The target is vegetative incompatibility protein HET-E-1, from Sordariomycetes.

Target sequence: MRLINVNTGSLETFFANIPPYAILSHTWGSDAEEVSYQDIQGGSTSKQGLGKLKFDGCCKQAKDDGYQYAWIDTCCIDNTNSVEVGEAINSMYRWYKEAAICYAFLSDASSGIETTFRKSRWFTRGWTLQELLAPVKLNFYDKDWQFLNSRTKCQAGFVPSDGIS

Starting minibinder: DEVEAMLMIMAIRSMIRILLREMGEFSDEEIREYLKKVQKRLERMSEEELEEAIERVKEISREYLERKKNQ

Predicted structure:
Amino acid sequence: MRLINVNTGSLETFFANIPPYAILSHTWGSDAEEVSYQDIQGGSTSKQGLGKLKFDGCCKQAKDDGYQYAWIDTCCIDNTNSVEVGEAINSMYRWYKEAAICYAFLSDASSGIETTFRKSRWFTRGWTLQELLAPVKLNFYDKDWQFLNSRTKCQAGFVPSDGIS
Amino acid sequence: DEVEAMLMIMAIRSMIRILLREMGEFSDEEIREYLKKVQKRLERMSEEELEEAIERVKEISREYLERKKNQ
């Protein structure tokens, strides 16, 4: 598994003992020019644009949250290597599931448009006790990396940390 | 599980994005517009349907990569 070192912006490969990492979800509405594996390997993360802001914001948020590593699909997968692409697709759901935290970047949301966020069918579903036992944290951010909300799966008998119910 | 379903959707979108980039036949804009349609469909699926979608994308990508290897 290849991860971004959030302090250097460079890629590091792990075969076993995967360190805690944040994972970025690219959500709707987007924008532009993603930072790619080739951009990082070429030593050029100097692209200016929303893709660079998304990359830098992800690394900063992960660092601020106490993680040394982050995963972004466009950065961490070499699309010129068909074997690596096949392995990544087979592992993708496990990598989202095993992340310490997932950042949902909502590029078409702003801090003033909470109605669209709260009307998502995902937030109106009921919860079972089994759904509350998984140790995955999911944080939502707007296009300016402003915090919108979180969902944390709780261990049995503990209070959720977010203010939206 | 709401969080589990969201993680499945996020993974499926990444899988499809990476597969479409591997194909090399689509612009970033075309991939983005396709993923918007896919997102709407995935948001209506049950967890069981999402698990089936994960396996189907894996199957489609395996079939594509096998054909590419034989060309």
């Amino acid at each position: 598994m290849r991860l971004i070192n959030v302090n250097t912006g460079s890629l590091e490969t792990f075969f076993a003992n995967i360190p805690p990492y944040a994972i970025l979800s690219h959500t709707w509405g987007s924008d532009a020019e993603e930072v790619s594996y080739q951009d990082i390997q070429g030593g050029s993360t100097s692209k200016q644009g929303l893709g660079k802001l998304k990359f830098d914001g992800c690394c900063k948020q992960a660092k601020d949250d106490g993680y040394q590593y982050a995963w972004i699909d466009t950065c961490c997968i070499d699309n010129t290597n068909s074997v690596e692409v096949g392995e990544a697709i087979n592992s993708m759901y496990r990598w989202y599931k095993e992340a310490a935290i997932c950042y949902a970047f909502l590029s078409d949301a702003s801090s003033g448009i909470e109605t669209t966020f709260r009307k998502s069918r995902w937030f109106t579903r009921g919860w079972t006790l089994q759904e509350l036992l998984a140790p995955v944290k999911l944080n939502f951010y707007d296009k300016d990396w402003q915090f919108l909300n979180s969902r944390t799966k709780c261990q049995a008998g503990f209070v959720p940390s977010d203010g939206i119910s | 599980d709401e969080v589990e379903a969201m993680l499945m959707i996020m993974a499926i979108r990444s899988m499809i994005r990476i597969l479409l980039r591997e194909m090399g036949e689509f612009s970033d804009e075309e991939i983005r517009e396709y993923l918007k349609k896919v997102q709407k469909r995935l948001e209506r699926m049950s967890e069981e349907e999402l698990e089936e979608a994960i396996e189907r994308v894996k199957e489609i990508s395996r079939e594509y990569l096998e054909r590419k290897k034989n060309q």

Every structure and every shift in binding described here is a computational prediction, untested by experiment.

## Mutant 1: positions 3 and 68

Val3→Ser/Lys68→Leu scores far below the starting design, our first baseline. Val3, early in the binder's first helix, rests against target Lys153, while Lys68 in helix 3 only grazes target Ser82. The mutant cannot be placed reliably on the target, so there are no new contacts to show which swap matters.

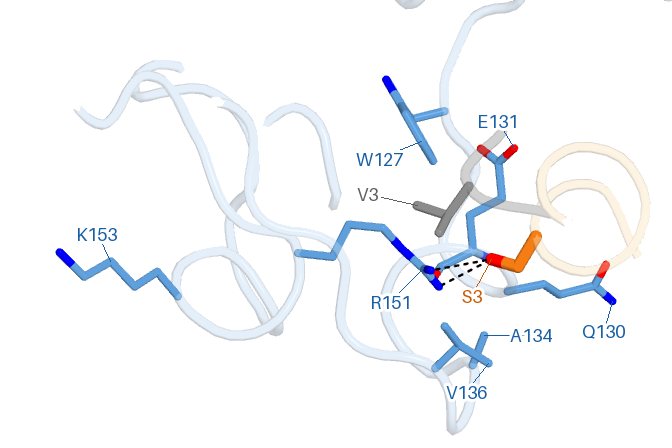
Val3→Ser, with the old side chain in gray, the new one in orange, and target residues including Val136, Arg151 and Lys153 in blue. Dashes in these pictures mark polar contacts in a single prediction; a bond that most other predictions lack is treated as absent in the text.

## Mutant 2: positions 14, 17 and 18

With Ser14→Val/Arg17→Leu/Ile18→Gln, predicted affinity is much lower. All three original helix 1 residues meet target Asp73: Ser14 through a hydrogen bond, Arg17 through a salt bridge and Ile18 through packing. No convincing complex emerges for the mutant. Valine and leucine may leave that carboxylate short of polar partners, although the swaps cannot be judged separately.

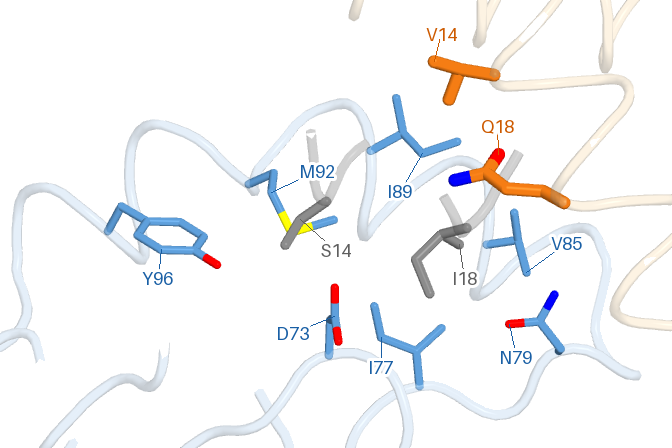
Ile18→Gln and Ser14→Val, overlaid on the baseline pose near target Asp73, Ile77 and Met92.

## Mutant 3: positions 36 and 42

Lys36→Ile/Leu42→Arg is expected to be a much weaker binder. Both positions lie in helix 2, where Lys36 brushes target Trp28 and Gly29 and Leu42 makes no lasting contact with the target. The mutant's binding mode is uncertain, and such sparse contacts do not explain the drop.

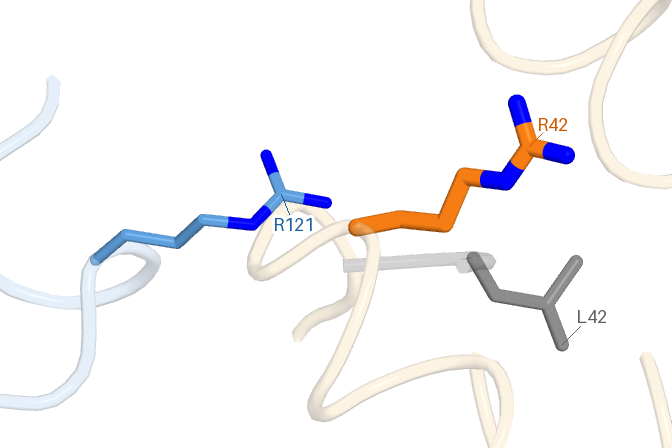
Leu42→Arg, superimposed on the baseline pose with target Arg121.

## Mutant 4: positions 11, 15 and 61

Ala11→Val/Met15→Asp/Ser61→Asp is predicted to destabilize the complex severely. Ala11 and Met15 in helix 1, together with Ser61 in helix 3, cover a largely hydrophobic target surface formed by Ile89, Met92, Tyr93 and Tyr96. The mutant has no dependable placement. Burying aspartates here would probably be costly, and valine might also crowd the site.

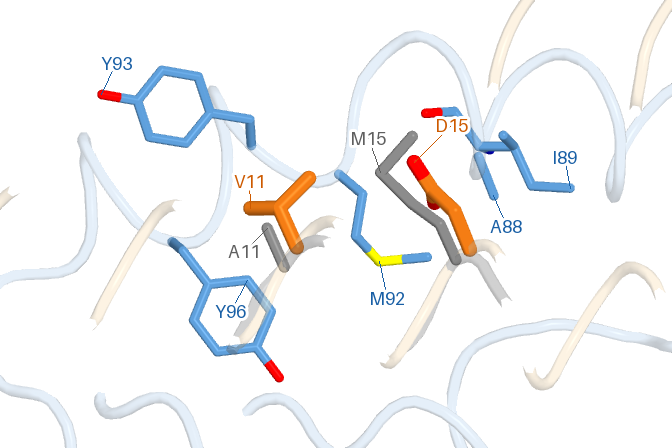
Ala11→Val and Met15→Asp, laid onto the baseline pose beside target Ile89, Met92, Tyr93 and Tyr96.

## Mutant 5: position 18

For Ile18→Thr, predicted affinity is higher. Threonine keeps this helix 1 position against target Ile77, Val85 and Ile89, but gives up the packing with target Asp73 and a backbone hydrogen bond to Asn79. Elsewhere, binder Arg32 gains a hydrogen bond to the backbone of target Asp31. A smaller, partly polar side chain may suit this border between hydrophobic and charged surface. The mutant becomes the baseline.

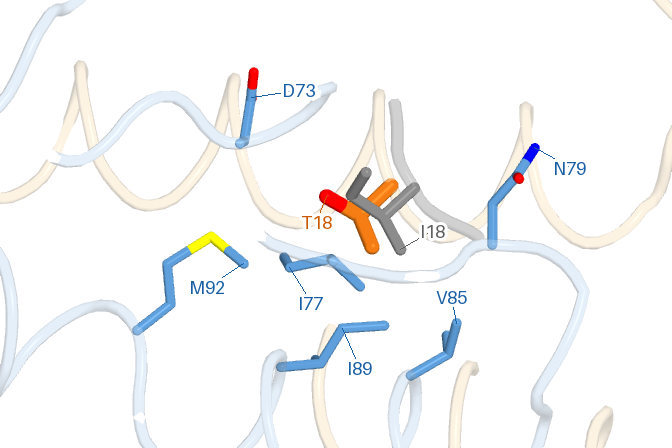
Ile18→Thr among target Asp73, Ile77, Val85 and Ile89.

## Mutant 6: positions 2, 11 and 17

Glu2→Arg/Ala11→Leu/Arg17→Val scores far below the new baseline. Along helix 1, Glu2 skims target Ser120 and Trp122, Ala11 sits against target Tyr93 and Tyr96, and Arg17 engages target His26 and Asp73. The mutant yields no trustworthy arrangement. Like mutant 4, it enlarges Ala11, hinting at limited room there, but neither mutant tests that alone.

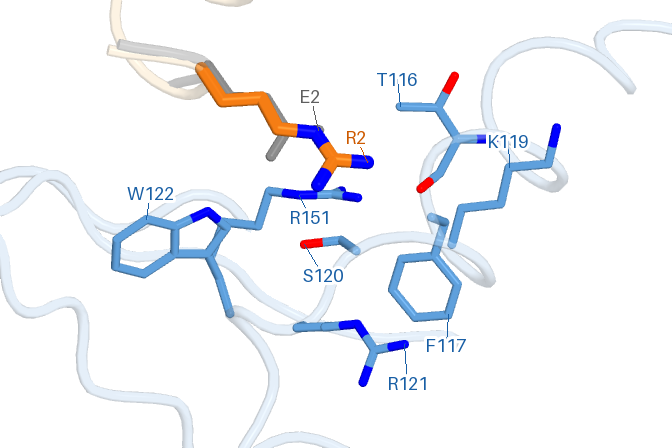
Glu2→Arg, overlaid on the baseline pose near target Ser120, Arg121 and Trp122.

## Mutant 7: positions 17, 21 and 22

Arg17→Tyr/Arg21→Lys/Glu22→Ala is predicted to stabilize the complex, and all three helix 1 swaps carry forward. Position 17 trades its contacts with target His26 and Asp73 for packing against Trp28 and Thr74. Lys21 stays beside target Asn79 and forms a salt bridge with Asp31. Ala22 still touches target Val85 but loses the hydrogen bond to Ser82.

The salt bridge from binder Arg17 to target Asp73 is evidently dispensable in this combination. Aromatic packing or the new charge pair may compensate, though no single swap can take the credit.

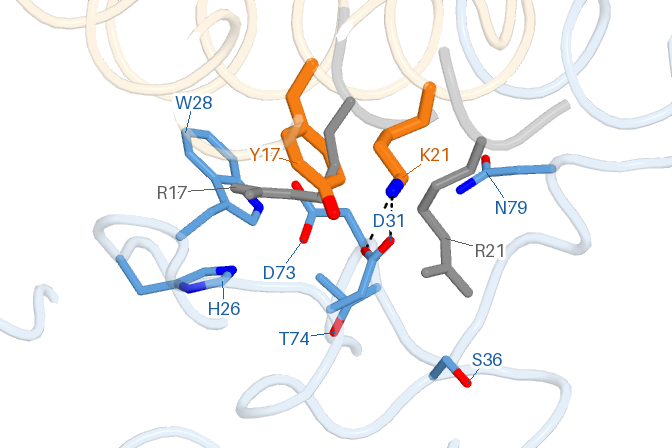
Arg17→Tyr and Arg21→Lys with target Trp28, Asp31, Thr74 and Asn79.

## Mutant 8: position 10

Predicted affinity is far lower after Met10→Asn. Methionine reaches from helix 1 to target Ser25, Tyr96 and Leu138. Asparagine still meets Ser25 and Tyr96, even hydrogen bonding to the serine, but no longer reaches Leu138. Binder Glu2 and Glu4 also lose salt bridges. The new hydrogen bond probably cannot repay the cost of burying a polar amide in a mostly hydrophobic pocket.

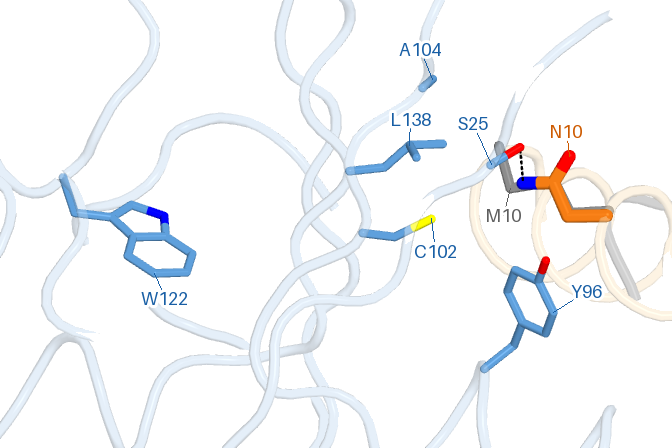
Met10→Asn beside target Ser25, Tyr96 and Leu138.

## Mutant 9: position 4

The Glu4→Lys mutant is expected to be a weaker binder. Near the start of helix 1, glutamate forms a salt bridge with target Lys97 and a hydrogen bond to Tyr93. Lysine retains only a glancing contact with that tyrosine. Reversing the charge likely turns attraction to the target's nearby lysines into repulsion.

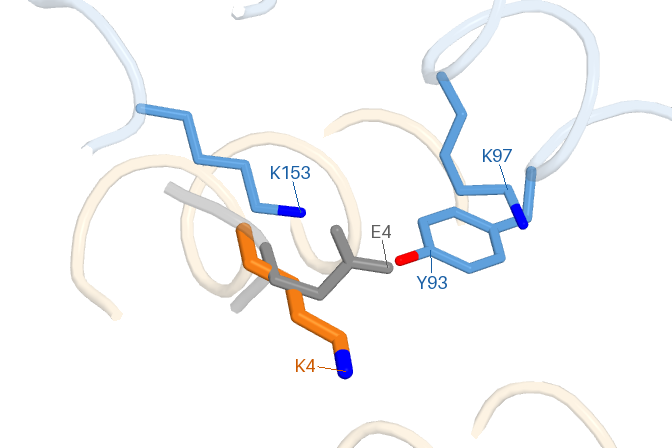
Glu4→Lys near target Tyr93, Lys97 and Lys153.

## Mutant 10: position 14

Ser14→Phe is predicted to destabilize the complex greatly. In the middle of helix 1, serine hydrogen bonds to target Asp73 while tucked against Met92 and Tyr96. With phenylalanine, the binder finds no well-defined position. Losing the hydroxyl, adding a bulky ring, or both could be responsible, and the valine in mutant 2 fits the same reading.

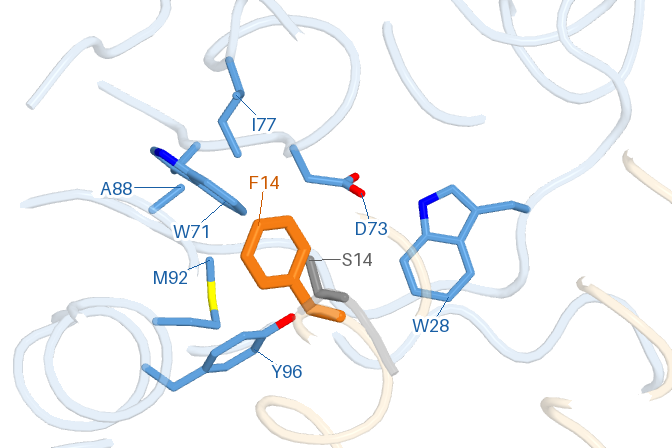
Ser14→Phe, superimposed on the baseline pose among target Asp73, Met92 and Tyr96.

## Mutant 11: position 10

With Met10→Phe, predicted affinity is higher. The ring preserves methionine's contacts with target Ser25, Tyr96 and Leu138 and extends to Cys102 and Ala104. The gain comes even though binder Glu2 loses its salt bridge to target Arg125. Set beside the asparagine result, this suggests a pocket that rewards fuller hydrophobic filling. Phe10 joins the baseline.

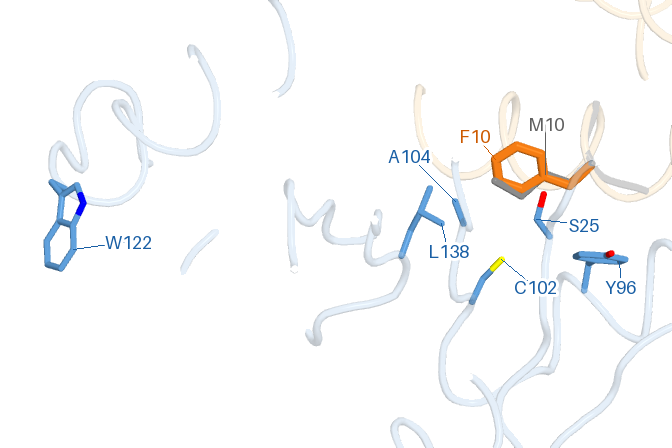
Met10→Phe with target Tyr96, Cys102, Ala104 and Leu138.

## Mutant 12: positions 43 and 54

Glu43→Met/Ile54→Met is expected to be a stronger binder. Glu43 in helix 2 has no consistent target partner, whereas methionine lies against target Phe117 and Trp122. In helix 3, position 54 touches target Tyr93 before and after, and elsewhere binder Glu2 recovers its salt bridge to target Arg125. Covering aromatic surface with a flexible, nonpolar side chain is a plausible benefit, but neither swap is tested alone. Both are kept.

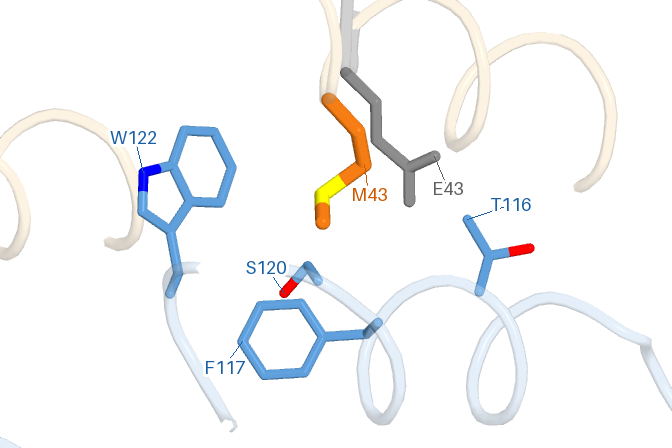
Glu43→Met next to target Phe117 and Trp122.

## Mutant 13: position 4

Glu4→Asp scores about level with the baseline. Glutamate now pairs with target Lys97 and Lys153, while the shorter aspartate reaches only Lys153. Given the earlier lysine swap, negative charge seems to matter more here than length. The baseline retains Glu4.

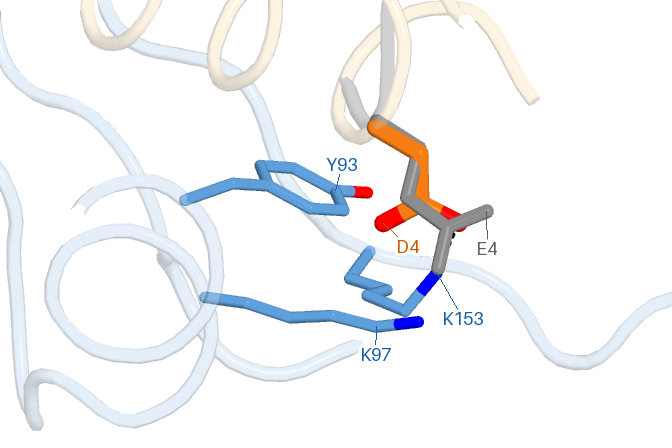
Glu4→Asp alongside target Tyr93, Lys97 and Lys153.

## Mutant 14: position 13

Predicted affinity is lower for Arg13→Asn. From helix 1, arginine hydrogen bonds to target Ser25 and the His26 backbone while leaning on Trp28. Asparagine hardly reaches the tryptophan, and binder Lys21 and Asp28 lose their links to target Asp31. Arginine's length and hydrogen-bonding tip probably help hold the binder against this target loop.

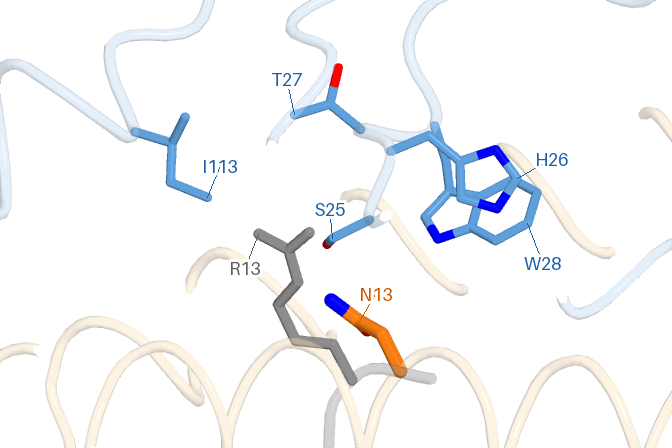
Arg13→Asn beside target Ser25, His26 and Trp28.

## Mutant 15: positions 5, 32 and 65

Ala5→Val/Arg32→Lys/Leu65→Glu scores far below the baseline. In helix 1, position 5 loses its faint contact with target Trp122. In helix 2, Lys32 hydrogen bonds to the backbone of target Ser30, which arginine only brushes. In helix 3, position 65 stays against target Ser82.

These modest local changes explain little. The whole binder shifts, however, and its Val3, Met6 and Ile9 lose packing with target Lys137, Phe117 and Trp122, respectively. That may account for the drop, though which swap drives it is unclear.

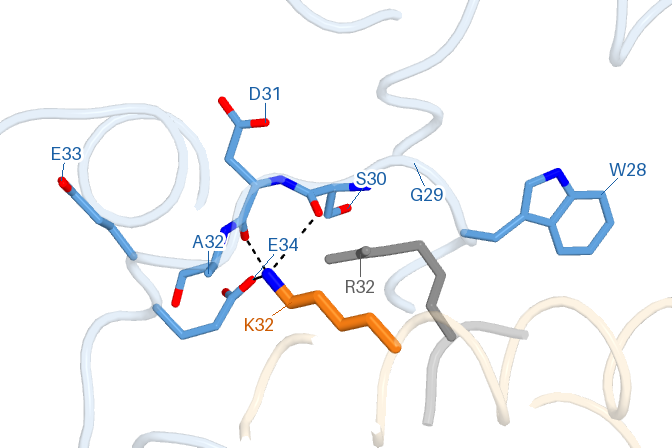
Arg32→Lys near target Trp28, Gly29, Ser30 and Asp31.

## Mutant 16: positions 10, 13 and 28

Phe10→Leu/Arg13→Lys/Asp28→Ser is predicted to destabilize the complex. Leucine keeps target Ser25 and Tyr96 but loses Cys102, Ala104, Phe117 and Leu138. Lys13 rests on target Trp28 without arginine's hydrogen bonds. In helix 2, Ser28 hydrogen bonds to target Asp31 and removes a close pairing of negative charges. Any relief there seems outweighed by the losses at positions 10 and 13, so the baseline stands.

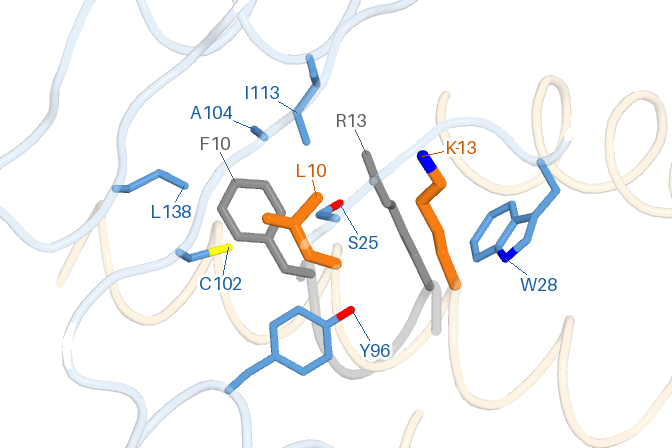
Phe10→Leu and Arg13→Lys with target Ser25, Trp28, Tyr96 and Leu138.

## The final design

The best design is mutant 12, whose predicted affinity is far higher than the starting design's and whose interface is modelled with confidence. It carries Met10→Phe/Arg17→Tyr/Ile18→Thr/Arg21→Lys/Glu22→Ala/Glu43→Met/Ile54→Met.

Final sequence: DEVEAMLMIFAIRSMIYTLLKAMGEFSDEEIREYLKKVQKRLMRMSEEELEEAMERVKEISREYLERKKNQ

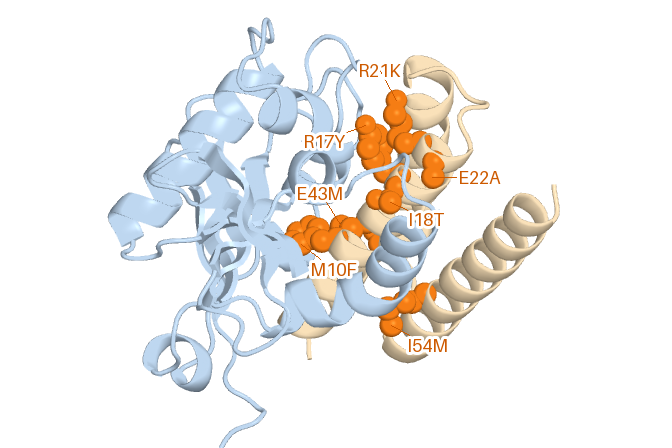
The final complex, with the target in pale blue, the binder in pale orange and the swapped side chains as orange spheres.

## What this target wants

Helix 1 carries most of the interface. The predictions favor a large hydrophobic residue at binder position 10, with phenylalanine the best tried, filling the target pocket around Tyr96, Cys102, Ala104 and Leu138. They also favor an acidic residue at 4 facing the target's lysines, arginine at 13 for target Ser25 and His26, a small hydrogen-bonding serine at 14 for target Asp73, and threonine at 18.

Support for Tyr17 against target Trp28, Lys21 opposite target Asp31, and Met43 on target Phe117 and Trp122 comes only from combined swaps. So does the case for keeping binder position 11 small and 15 hydrophobic.

The predictions argue against a short polar side chain at 10, positive charge at 4, a shortened residue at 13 and bulk at 14. Peripheral positions also deserve care, since swaps with little direct target contact can still sharply lower predicted affinity.